Q: The target is the Retinoblastoma-associated protein N-terminal domain-containing protein from unclassified Rotaria, and the binder is a 94-residue minibinder.
Target sequence: MSNNNDENESIEMLYSKLCLDLNMDVETKLDAWRSYEHIRKHYVLEGDQLHWLAVSLYISCRKCLYITTTTTTNDNNPISISRLLKSSNNLELIVFFDKLHKWEDMANLPDSIRSKIDQVEHAFNISSIIFEKYTKNIY
Starting binder: SRQEVEEEMFGFDVAIDILEAVSEVIKERVEDGEIREIFQEVLERLKGIRKLLYKAIRRYRRLRGRVDPEILRLLEEVKRKKEELKREMIEKLG

Computed backbone of the complex, before any changes:
């Protein structure tokens, strides 16, 4: 039972615009939407939904690299995080990474994938220290 | 196994992509020329690592999911170069 059909329609419009701006194929668009709906049924997704939709879309897009039954001429130019962040002024790196990290647990990603993403946490922490040290002197 | 190789490829792919995005933001925002040059080199190294990874992915797809020794060699090289880059970043930025 949908408690807010207007909210769902607004979310769908945001998602459709994101996919259009990124020129996403229909299969990836549908897969990411299904993943988002599945996670939303089992977890409260706090914060703006555009970041959650962006995470779902990103994961679905990158999974396609490994589909061996696909012989498309698209050698998969999958969306990068940088391209994704540039597609909308409302997407921010820190928020995207926070949601991606939480998505690892909610989507039950295999430990081997989680470990590689979490290893970036150390490098990311170094980057945050540098960011604070050298960019704050602009203020 | 086949699933283990796919998971390793996916994990490396996402990890490299995150490092690139972070490095691009830092390079864009940092005023210190020496720090900016360090992250420019990091971005170039990541491009090289990605080329190796995608060579493994393309071979995996061409072989229709069969994992041969060259795929494993390429993934081991990706792992080695990623760890080297991580170590160097810690030393230079520490």
């Amino acid at each position: 039972m949908s408690n807010n059909n207007d909210e769902n329609e607004s979310i769908e419009m945001l998602y459709s615009k994101l996919c259009l701006d990124l020129n996403m194929d229909v299969e990836t668009k549908l897969d990411a939407w299904r993943s988002y709906e599945h996670i939303r049924k089992h977890y409260v997704l706090e914060g703006d939904q555009l970041h959650w939709l962006a995470v779902s879309l990103y994961i679905s897009c990158r999974k396609c690299l490994y589909i061996t039954t696909t012989t498309t001429t698209n050698d998969n130019n999958p969306i990068s995080i940088s391209r994704l962040l540039k597609s909308s002024n409302n997407l921010e790196l820190i928020v995207f990474f926070d949601k991606l990290h939480k998505w690892e647990d909610m989507a039950n990603l295999p430990d081997s994938i989680r470990s590689k993403i979490d290893q970036v946490e150390h490098a990311f922490n170094i980057s945050s220290i540098i960011f604070e040290k050298y960019t704050k002197n602009i203020y | 196994s086949r699933q283990e190789v796919e998971e390793e490829m996916f994990g490396f792919d996402v990890a490299i992509d995150i490092l690139e995005a972070v490095s691009e933001v830092i390079k864009e925002r940092v005023e210190d020329g020496e720090i900016r040059e360090i992250f420019q080199e990091v971005l170039e190294r990541l491009k090289g690592i990605r080329k190796l990874l995608y060579k493994a992915i393309r071979r995996y797809r061409r072989l229709r999911g069969r994992v041969d020794p060259e795929i494993l060699r390429l993934l081991e090289e990706v792992k080695r170069k990623k760890e080297e880059l991580k170590r160097e970043m810690i030393e230079k930025l520490g």
Every structure here, and every gain, loss or neutral result, is a computed estimate, not a measurement. The first mutant carries F12M. F12 is on the binder's helix 1 and lies against the target's K116. What does methionine do there?

A: It makes no clear difference: predicted binding is about level with the starting design, which remains the incumbent. M12 is modelled as only grazing K116, and nearby V14 and L19 lose their contacts with the target's I117 and V120, while V25 gains one with F131. Both side chains are greasy, which may be why the exchange costs so little.

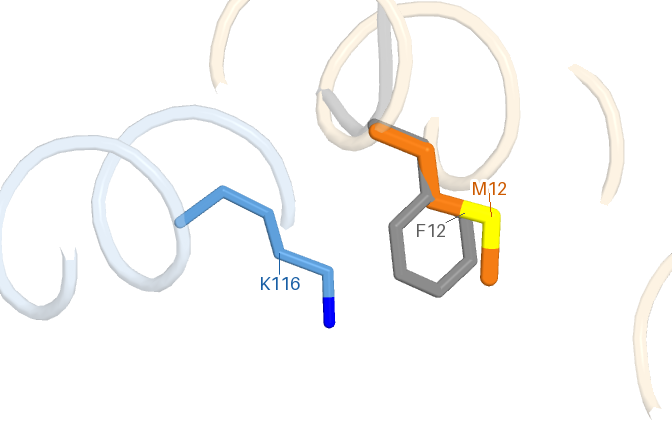
Close-up of the F12M mutation, with the old side chain in gray, the new one in orange and the target's K116 in blue. Dashes in these pictures mark polar contacts in a single prediction; the description keeps to bonds found in a majority of the models.

Q: The next mutant joins two mutations on helix 1, E6K/A15E. E6 rests against the target's Y66, and A15 sits close to K116 and V120 without making much of either. Does changing both charge patterns matter?

A: Not noticeably. The double mutant is expected to bind about as well as the incumbent, which stays unchanged. K6 still rests against Y66, and E15 now reaches V120. Elsewhere, D17 loses its hydrogen bond to the backbone of the target's I81, while L93 on helix 3 picks up contact with Y134. Gains and losses may simply offset each other, and the pair can't show what either mutation does alone.

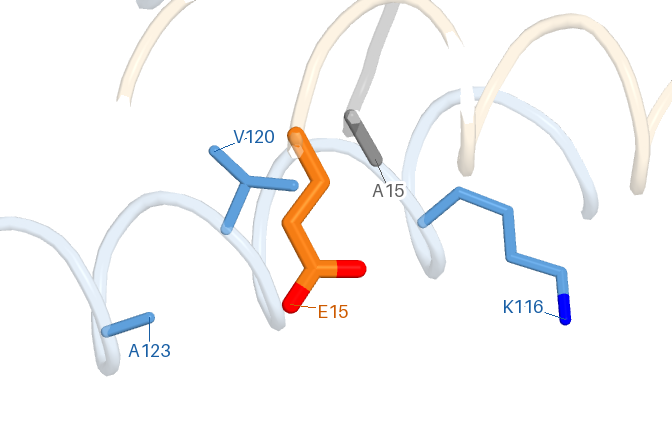
Close-up of the A15E mutation near the target's K116, V120 and A123.

Q: Now D17Y, also on helix 1. D17 is busy: it forms a salt bridge with the target's R62, hydrogen bonds to Y58 and to the backbone of I81, and touches S80. Can tyrosine take over?

A: The prediction says no, by a wide margin: D17Y is expected to be a much weaker binder, and the incumbent keeps its aspartate. The model doesn't settle on a reliable placement for this mutant, so there are no new contacts to read. A likely reason is charge, since tyrosine is neutral and can't replace the salt bridge with R62.

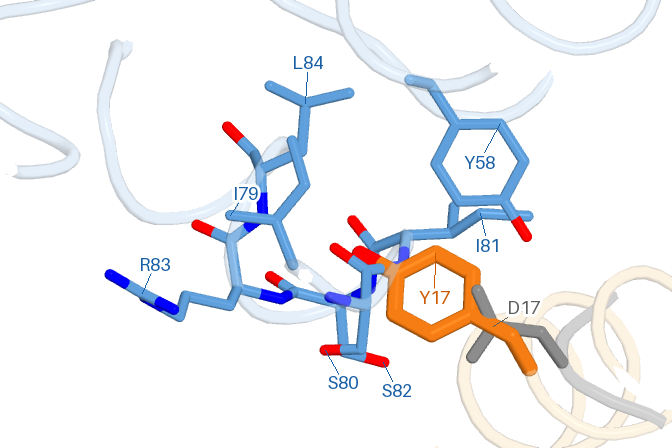
Close-up of the D17Y mutation, laid onto the earlier design's pose, near the target's Y58, S80 and I81.

Q: Next is G11D. G11 has no side chain to offer, and it merely sits near the target's I113 and K116. Would an acid facing a lysine help?

A: The mutant comes out behind in the prediction, so G11 stays. D11 does lie against K116, but other contacts disappear: E7 leaves P110, F10 leaves I59 and F12 leaves K116. The new contact probably doesn't make up for those losses, even though the charges are opposite.

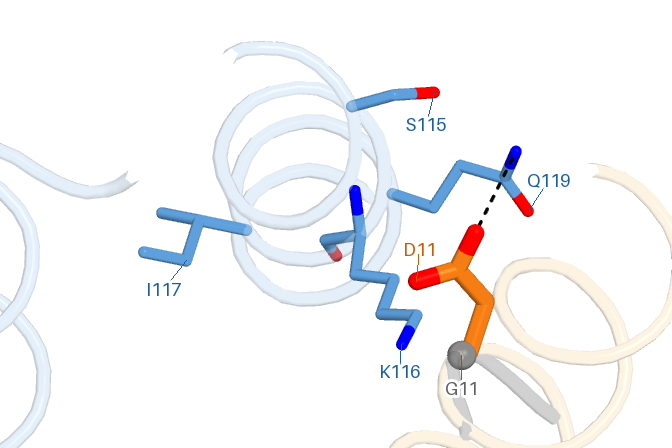
Close-up of the G11D mutation near the target's K116, with the old binder laid onto the new pose.

Q: Moving to helix 2, the mutation is I57W. I57 lies against the target's Y66. What changes with a much larger aromatic side chain?

A: I57W is predicted to strengthen binding, and it becomes the new incumbent. W57 covers both L65 and Y66, and its side chain hydrogen bonds to the backbone of L65. Away from the site, E8 gains a salt bridge with K116, whereas Y54 loses its contacts with R62 and L65. The likely advantage is a broad aromatic surface that covers more of the target than isoleucine does.

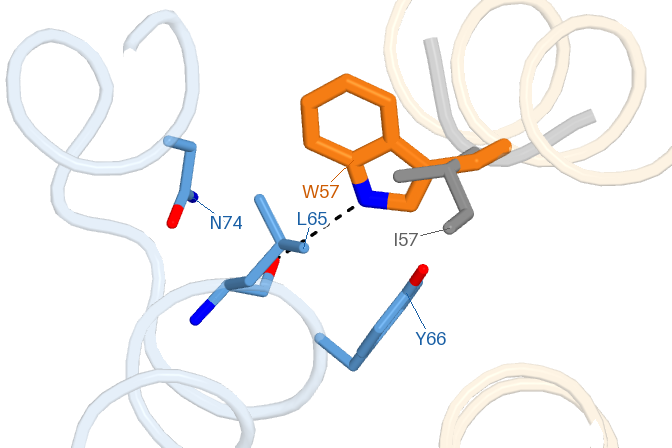
Close-up of the I57W mutation near the target's L65, Y66 and N74.

Q: With W57 in place, the next mutant is V14I. V14 sits on helix 1 against the target's Y58 and I117. Is one more carbon useful?

A: Here it isn't: predicted binding is weaker than the incumbent's, and V14 is kept. I14 touches the same two residues, Y58 and I117, so the contacts don't account for the drop. One possibility is that the space is already well filled by valine, leaving the larger side chain a poorer fit.

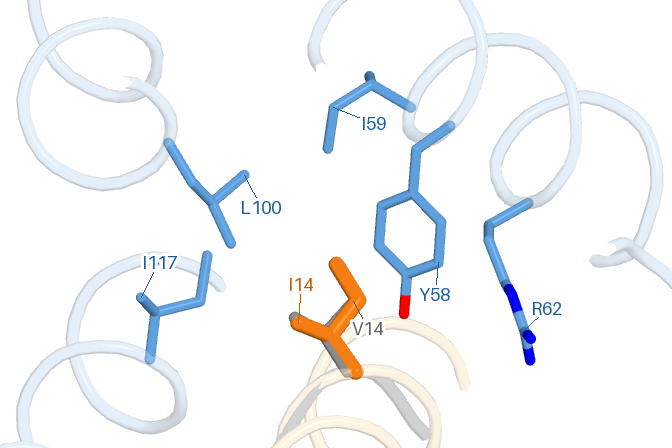
Close-up of the V14I mutation near the target's Y58 and I117.

Q: I18V goes the other way, removing a carbon. I18, one helical turn along from V14, rests among the target's I81, F97 and V120. How much does that carbon matter?

A: A great deal, according to the prediction. I18V falls far behind, and the incumbent holds on to its isoleucine. V18 still meets I81, F97 and V120, so the list of contacts doesn't explain the size of the loss. The smaller side chain may fill this greasy site less completely.

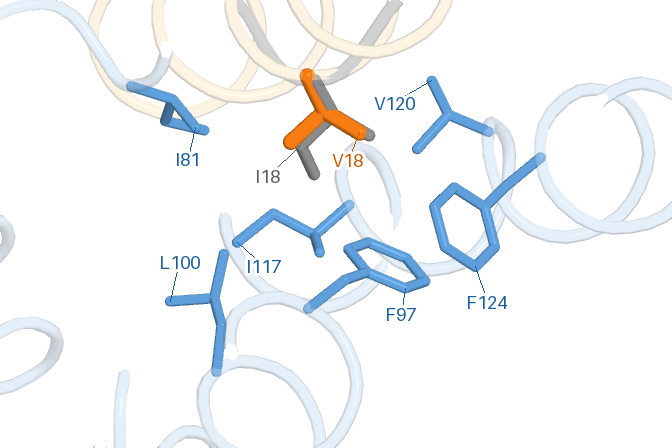
Close-up of the I18V mutation near the target's I81, F97 and V120.

Q: The same mutation returns with a partner in G11Q/I18V. G11 is still only near I113 and K116, and I18 has the contacts just described. Can glutamine at 11 compensate?

A: There is no sign of it. The double mutant is expected to be a much weaker binder than the incumbent, so neither mutation is carried forward. Q11 lies against K116, but E8 loses its salt bridge with that lysine and F10 loses I59. V18 touches F97, V120 and F124, and no longer I81. I18V is costly by itself, so it probably accounts for much of the drop; the separate effect of G11Q is unknown.

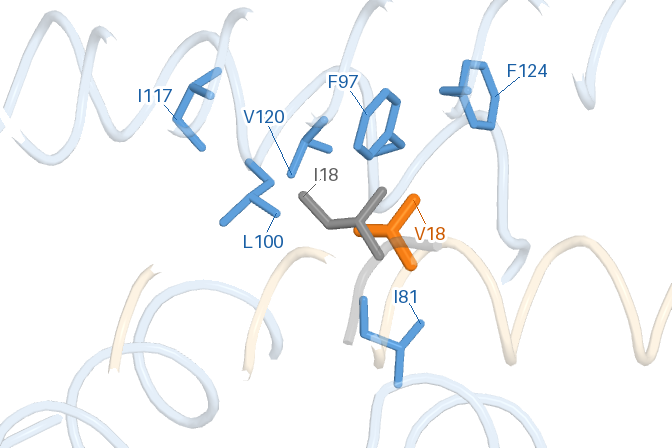
Close-up of the I18V mutation in the G11Q/I18V mutant, near the target's I81, F97, V120 and F124.

Q: I26V makes the same exchange further along helix 1. I26 lies against the target's S127 and F131. Is this position as demanding as 18?

A: It doesn't appear to be. The mutant is roughly even with the incumbent in predicted binding, and the incumbent stands. V26 has only light contact with S127, I130 and F131, and W57 loses its hydrogen bond to L65, while M89 gains contact with A123. Valine is still greasy, which may be enough at this spot.

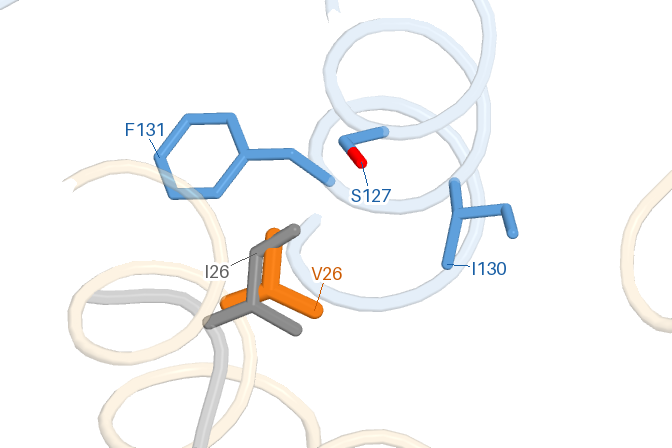
Close-up of the I26V mutation near the target's S127, I130 and F131.

Q: Next come two neighbors changed together, V14A/A15R. V14 touches Y58 and I117, and A15 is close to K116 and V120. What happens when one side chain shrinks and the other grows?

A: The pair is predicted to weaken binding severely, and both original residues remain in the incumbent. The model gives no dependable position for either new side chain, so the contacts can't be compared. One plausible factor is R15, which would bring a positive charge toward K116, also positive. Still, the result belongs to the pair, and neither mutation can be blamed alone.

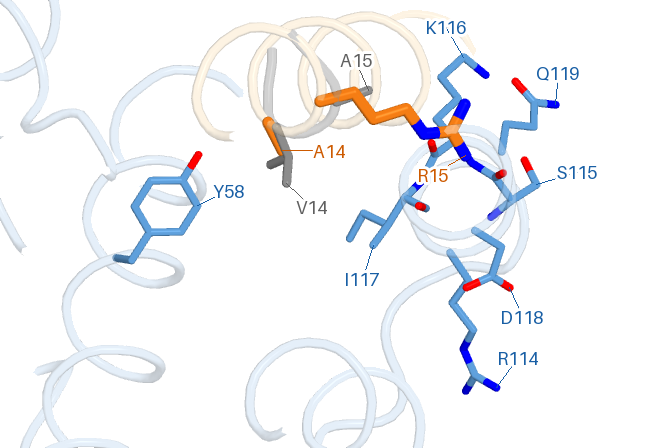
Close-up of the V14A and A15R mutations, laid onto the earlier design's pose, near the target's Y58, K116 and I117.

Q: V14L/W57I tries leucine at 14 and puts isoleucine back at 57. V14 holds Y58 and I117; W57 covers L65 and Y66 and hydrogen bonds to the backbone of L65. Where does that leave the design?

A: Behind the incumbent, with weaker predicted binding, so V14 and W57 both stay. L14 actually reaches more of the target, touching Y58, I59, R62 and I117. I57, however, keeps only L65, and E8 loses its salt bridge with K116. Losing the tryptophan's aromatic surface is a likely contributor, since the earlier I57W mutant tested that exchange alone. What V14L adds or subtracts isn't isolated.

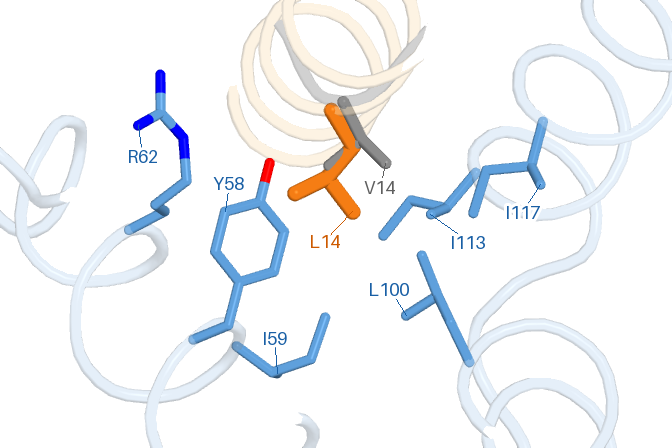
Close-up of the V14L mutation near the target's Y58, I59, R62 and I117.

Q: E31L moves to the loop after helix 1. E31 is near the target's Y134 but has little contact with it. Could a greasy side chain make better use of that tyrosine?

A: The prediction points firmly the other way: E31L is expected to be a far weaker binder, and E31 is retained. No trustworthy pose emerges for L31, so its contacts are unknown. Given how little E31 touches, the contacts don't explain so large a loss. It may be that a greasy residue suits this loop less well than a charged one.

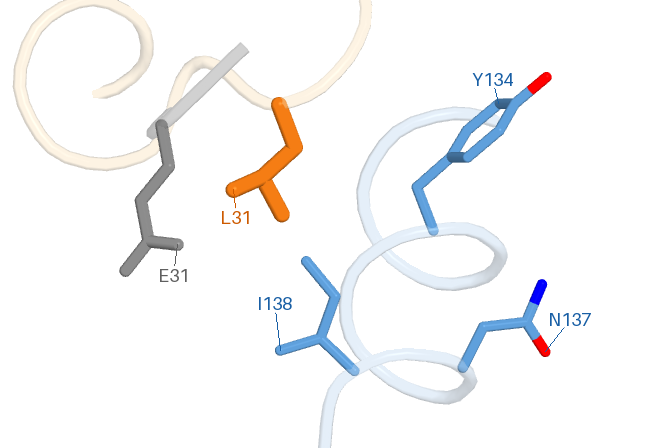
Close-up of the E31L mutation near the target's Y134, N137 and I138.

Q: V14L/I18V alters two of the helix 1 residues that face the target. V14 meets Y58 and I117, and I18 meets I81, F97 and V120. Does enlarging one side chain make up for trimming the other?

A: It doesn't in this model. The mutant trails the incumbent by a large margin, and neither mutation is kept. L14 touches Y58 and I117 as valine does, and V18 keeps its three contacts and adds F124. Meanwhile, L19 loses V120 and I90 loses H122. The smaller side chain at 18 is again the likely main cost, because I18V alone is similarly damaging.

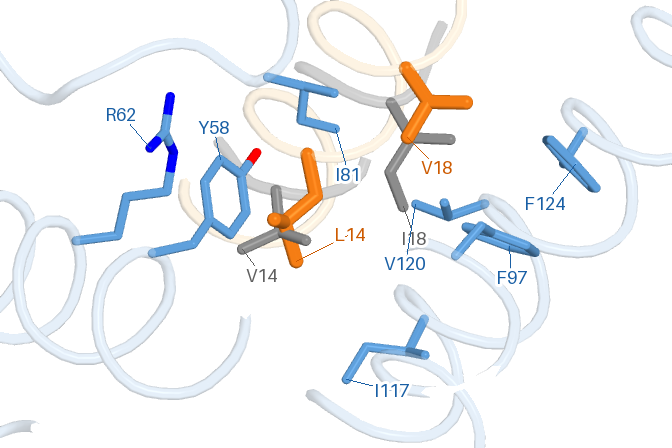
Close-up of the V14L and I18V mutations near the target's Y58, I81, F97, I117 and V120.

Q: K81E reverses a charge on helix 3. K81 has no steady contact with the target at all. Can such a mutation register?

A: It can: K81E comes out ahead in the prediction and becomes the incumbent, joining W57. E81 has no steady target contact either, and the only listed change is that W57 loses its hydrogen bond to the backbone of L65. Nothing at the interface explains the gain. An indirect effect of the reversed charge is possible, but it remains a guess.

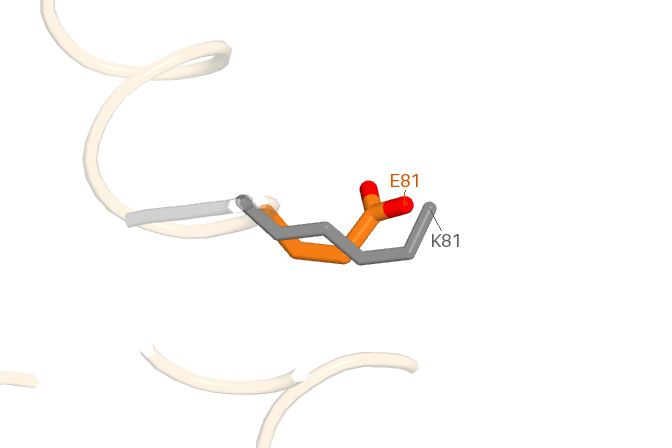
Close-up of the K81E mutation, where no target residue is close enough to be drawn.

Q: From that incumbent, I18V/V25D changes two greasy positions on helix 1. I18 now touches I81, F97, L100 and V120, while V25 touches L93 and F131. How does an acid fare at 25?

A: The double mutant is predicted to bind far more weakly, so I18 and V25 are kept. V18 loses L100, and D25 keeps L93 but loses F131. A charged side chain is a poor match for greasy neighbors, which probably adds to the known cost of I18V. V25D is never tested alone, so its share stays uncertain.

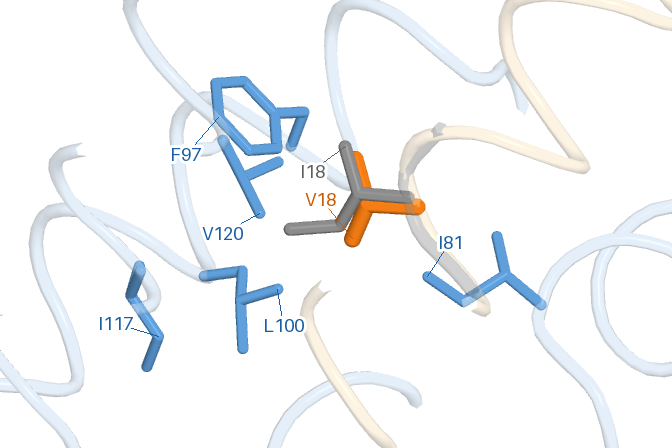
Close-up of the I18V mutation in the I18V/V25D mutant, near the target's I81, F97, L100 and V120.

Q: F39Y/K86E pairs a mutation on helix 2 with one on helix 3. F39 has no steady target contact, and K86 only comes near Q119. What do a hydroxyl at 39 and an acid at 86 do?

A: Together they give stronger predicted binding than the incumbent, and both are carried forward. Y39 hydrogen bonds to the target's S127 and lies against it, while E86 rests against V120. V22 also gains S127, and I26 gains F131. The tyrosine's hydroxyl offers a polar partner for the serine, a likely part of the gain, though the two mutations aren't separated.

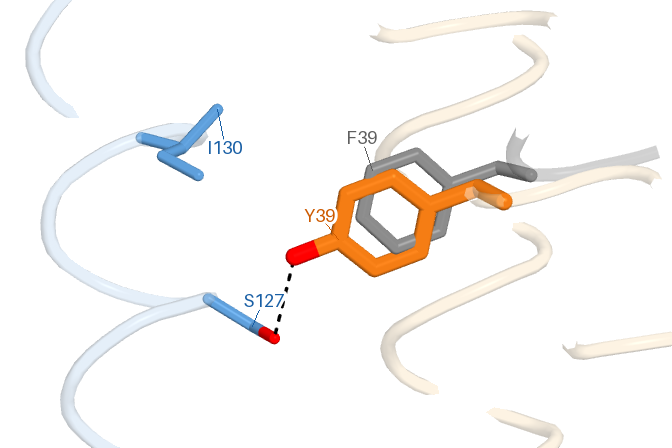
Close-up of the F39Y mutation near the target's S127 and I130.

Q: Which design finishes as the best?

A: It is the last incumbent, the starting binder with I57W, K81E and F39Y/K86E. It is expected to be a much stronger binder than the start, and its modelled interface is confident.
Final binder: SRQEVEEEMFGFDVAIDILEAVSEVIKERVEDGEIREIYQEVLERLKGIRKLLYKAWRRYRRLRGRVDPEILRLLEEVKREKEELEREMIEKLG

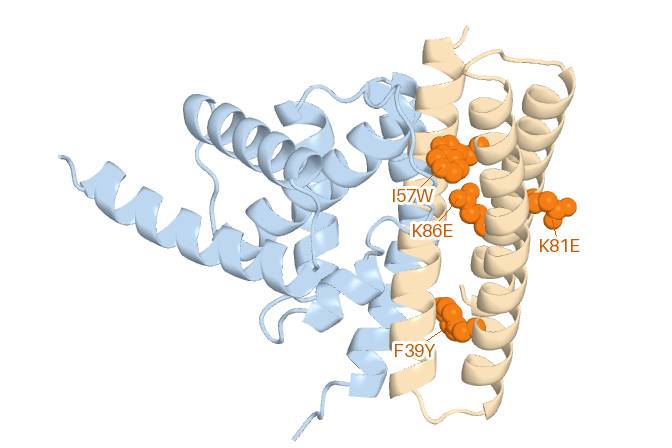
The whole final complex, with the target in pale blue, the binder in pale orange and the side chains that differ from the start as orange spheres.

Q: So what does this target want from a binder?

A: The predictions favor a greasy helix 1 with one well-placed acid. At 18, keep isoleucine among the target's I81, F97, L100, V120 and F124; every mutant with valine there falls far behind, alone or in company. At 14, valine against Y58 and I117 is the best choice seen. Isoleucine alone is worse, while leucine and alanine appear only in losing combinations, so their own effects are less certain.

At 17, keep the aspartate, which pairs with R62 and hydrogen bonds to Y58 and the backbone of I81; the one replacement tried, tyrosine, is very costly. Position 25 sits beside L93 and F131 and probably wants a greasy side chain, though aspartate is tried there only alongside I18V. Positions 12 and 26 are more forgiving, accepting another greasy residue with little predicted change.

On helix 2, a large aromatic at 57 suits L65 and Y66, and tyrosine at 39 can meet S127. On helix 3, glutamate at 81 is favored without a visible reason, and glutamate at 86 only as part of a pair.

The predictions advise against filling G11: aspartate is worse there, and glutamine does nothing to rescue I18V. They also disfavor leucine at loop position 31. Arginine at 15, near K116, is a doubtful choice, though its cost isn't separated from that of V14A. A new contact is no guarantee of a gain, as G11D shows, so what a mutation displaces deserves as much attention as what it adds.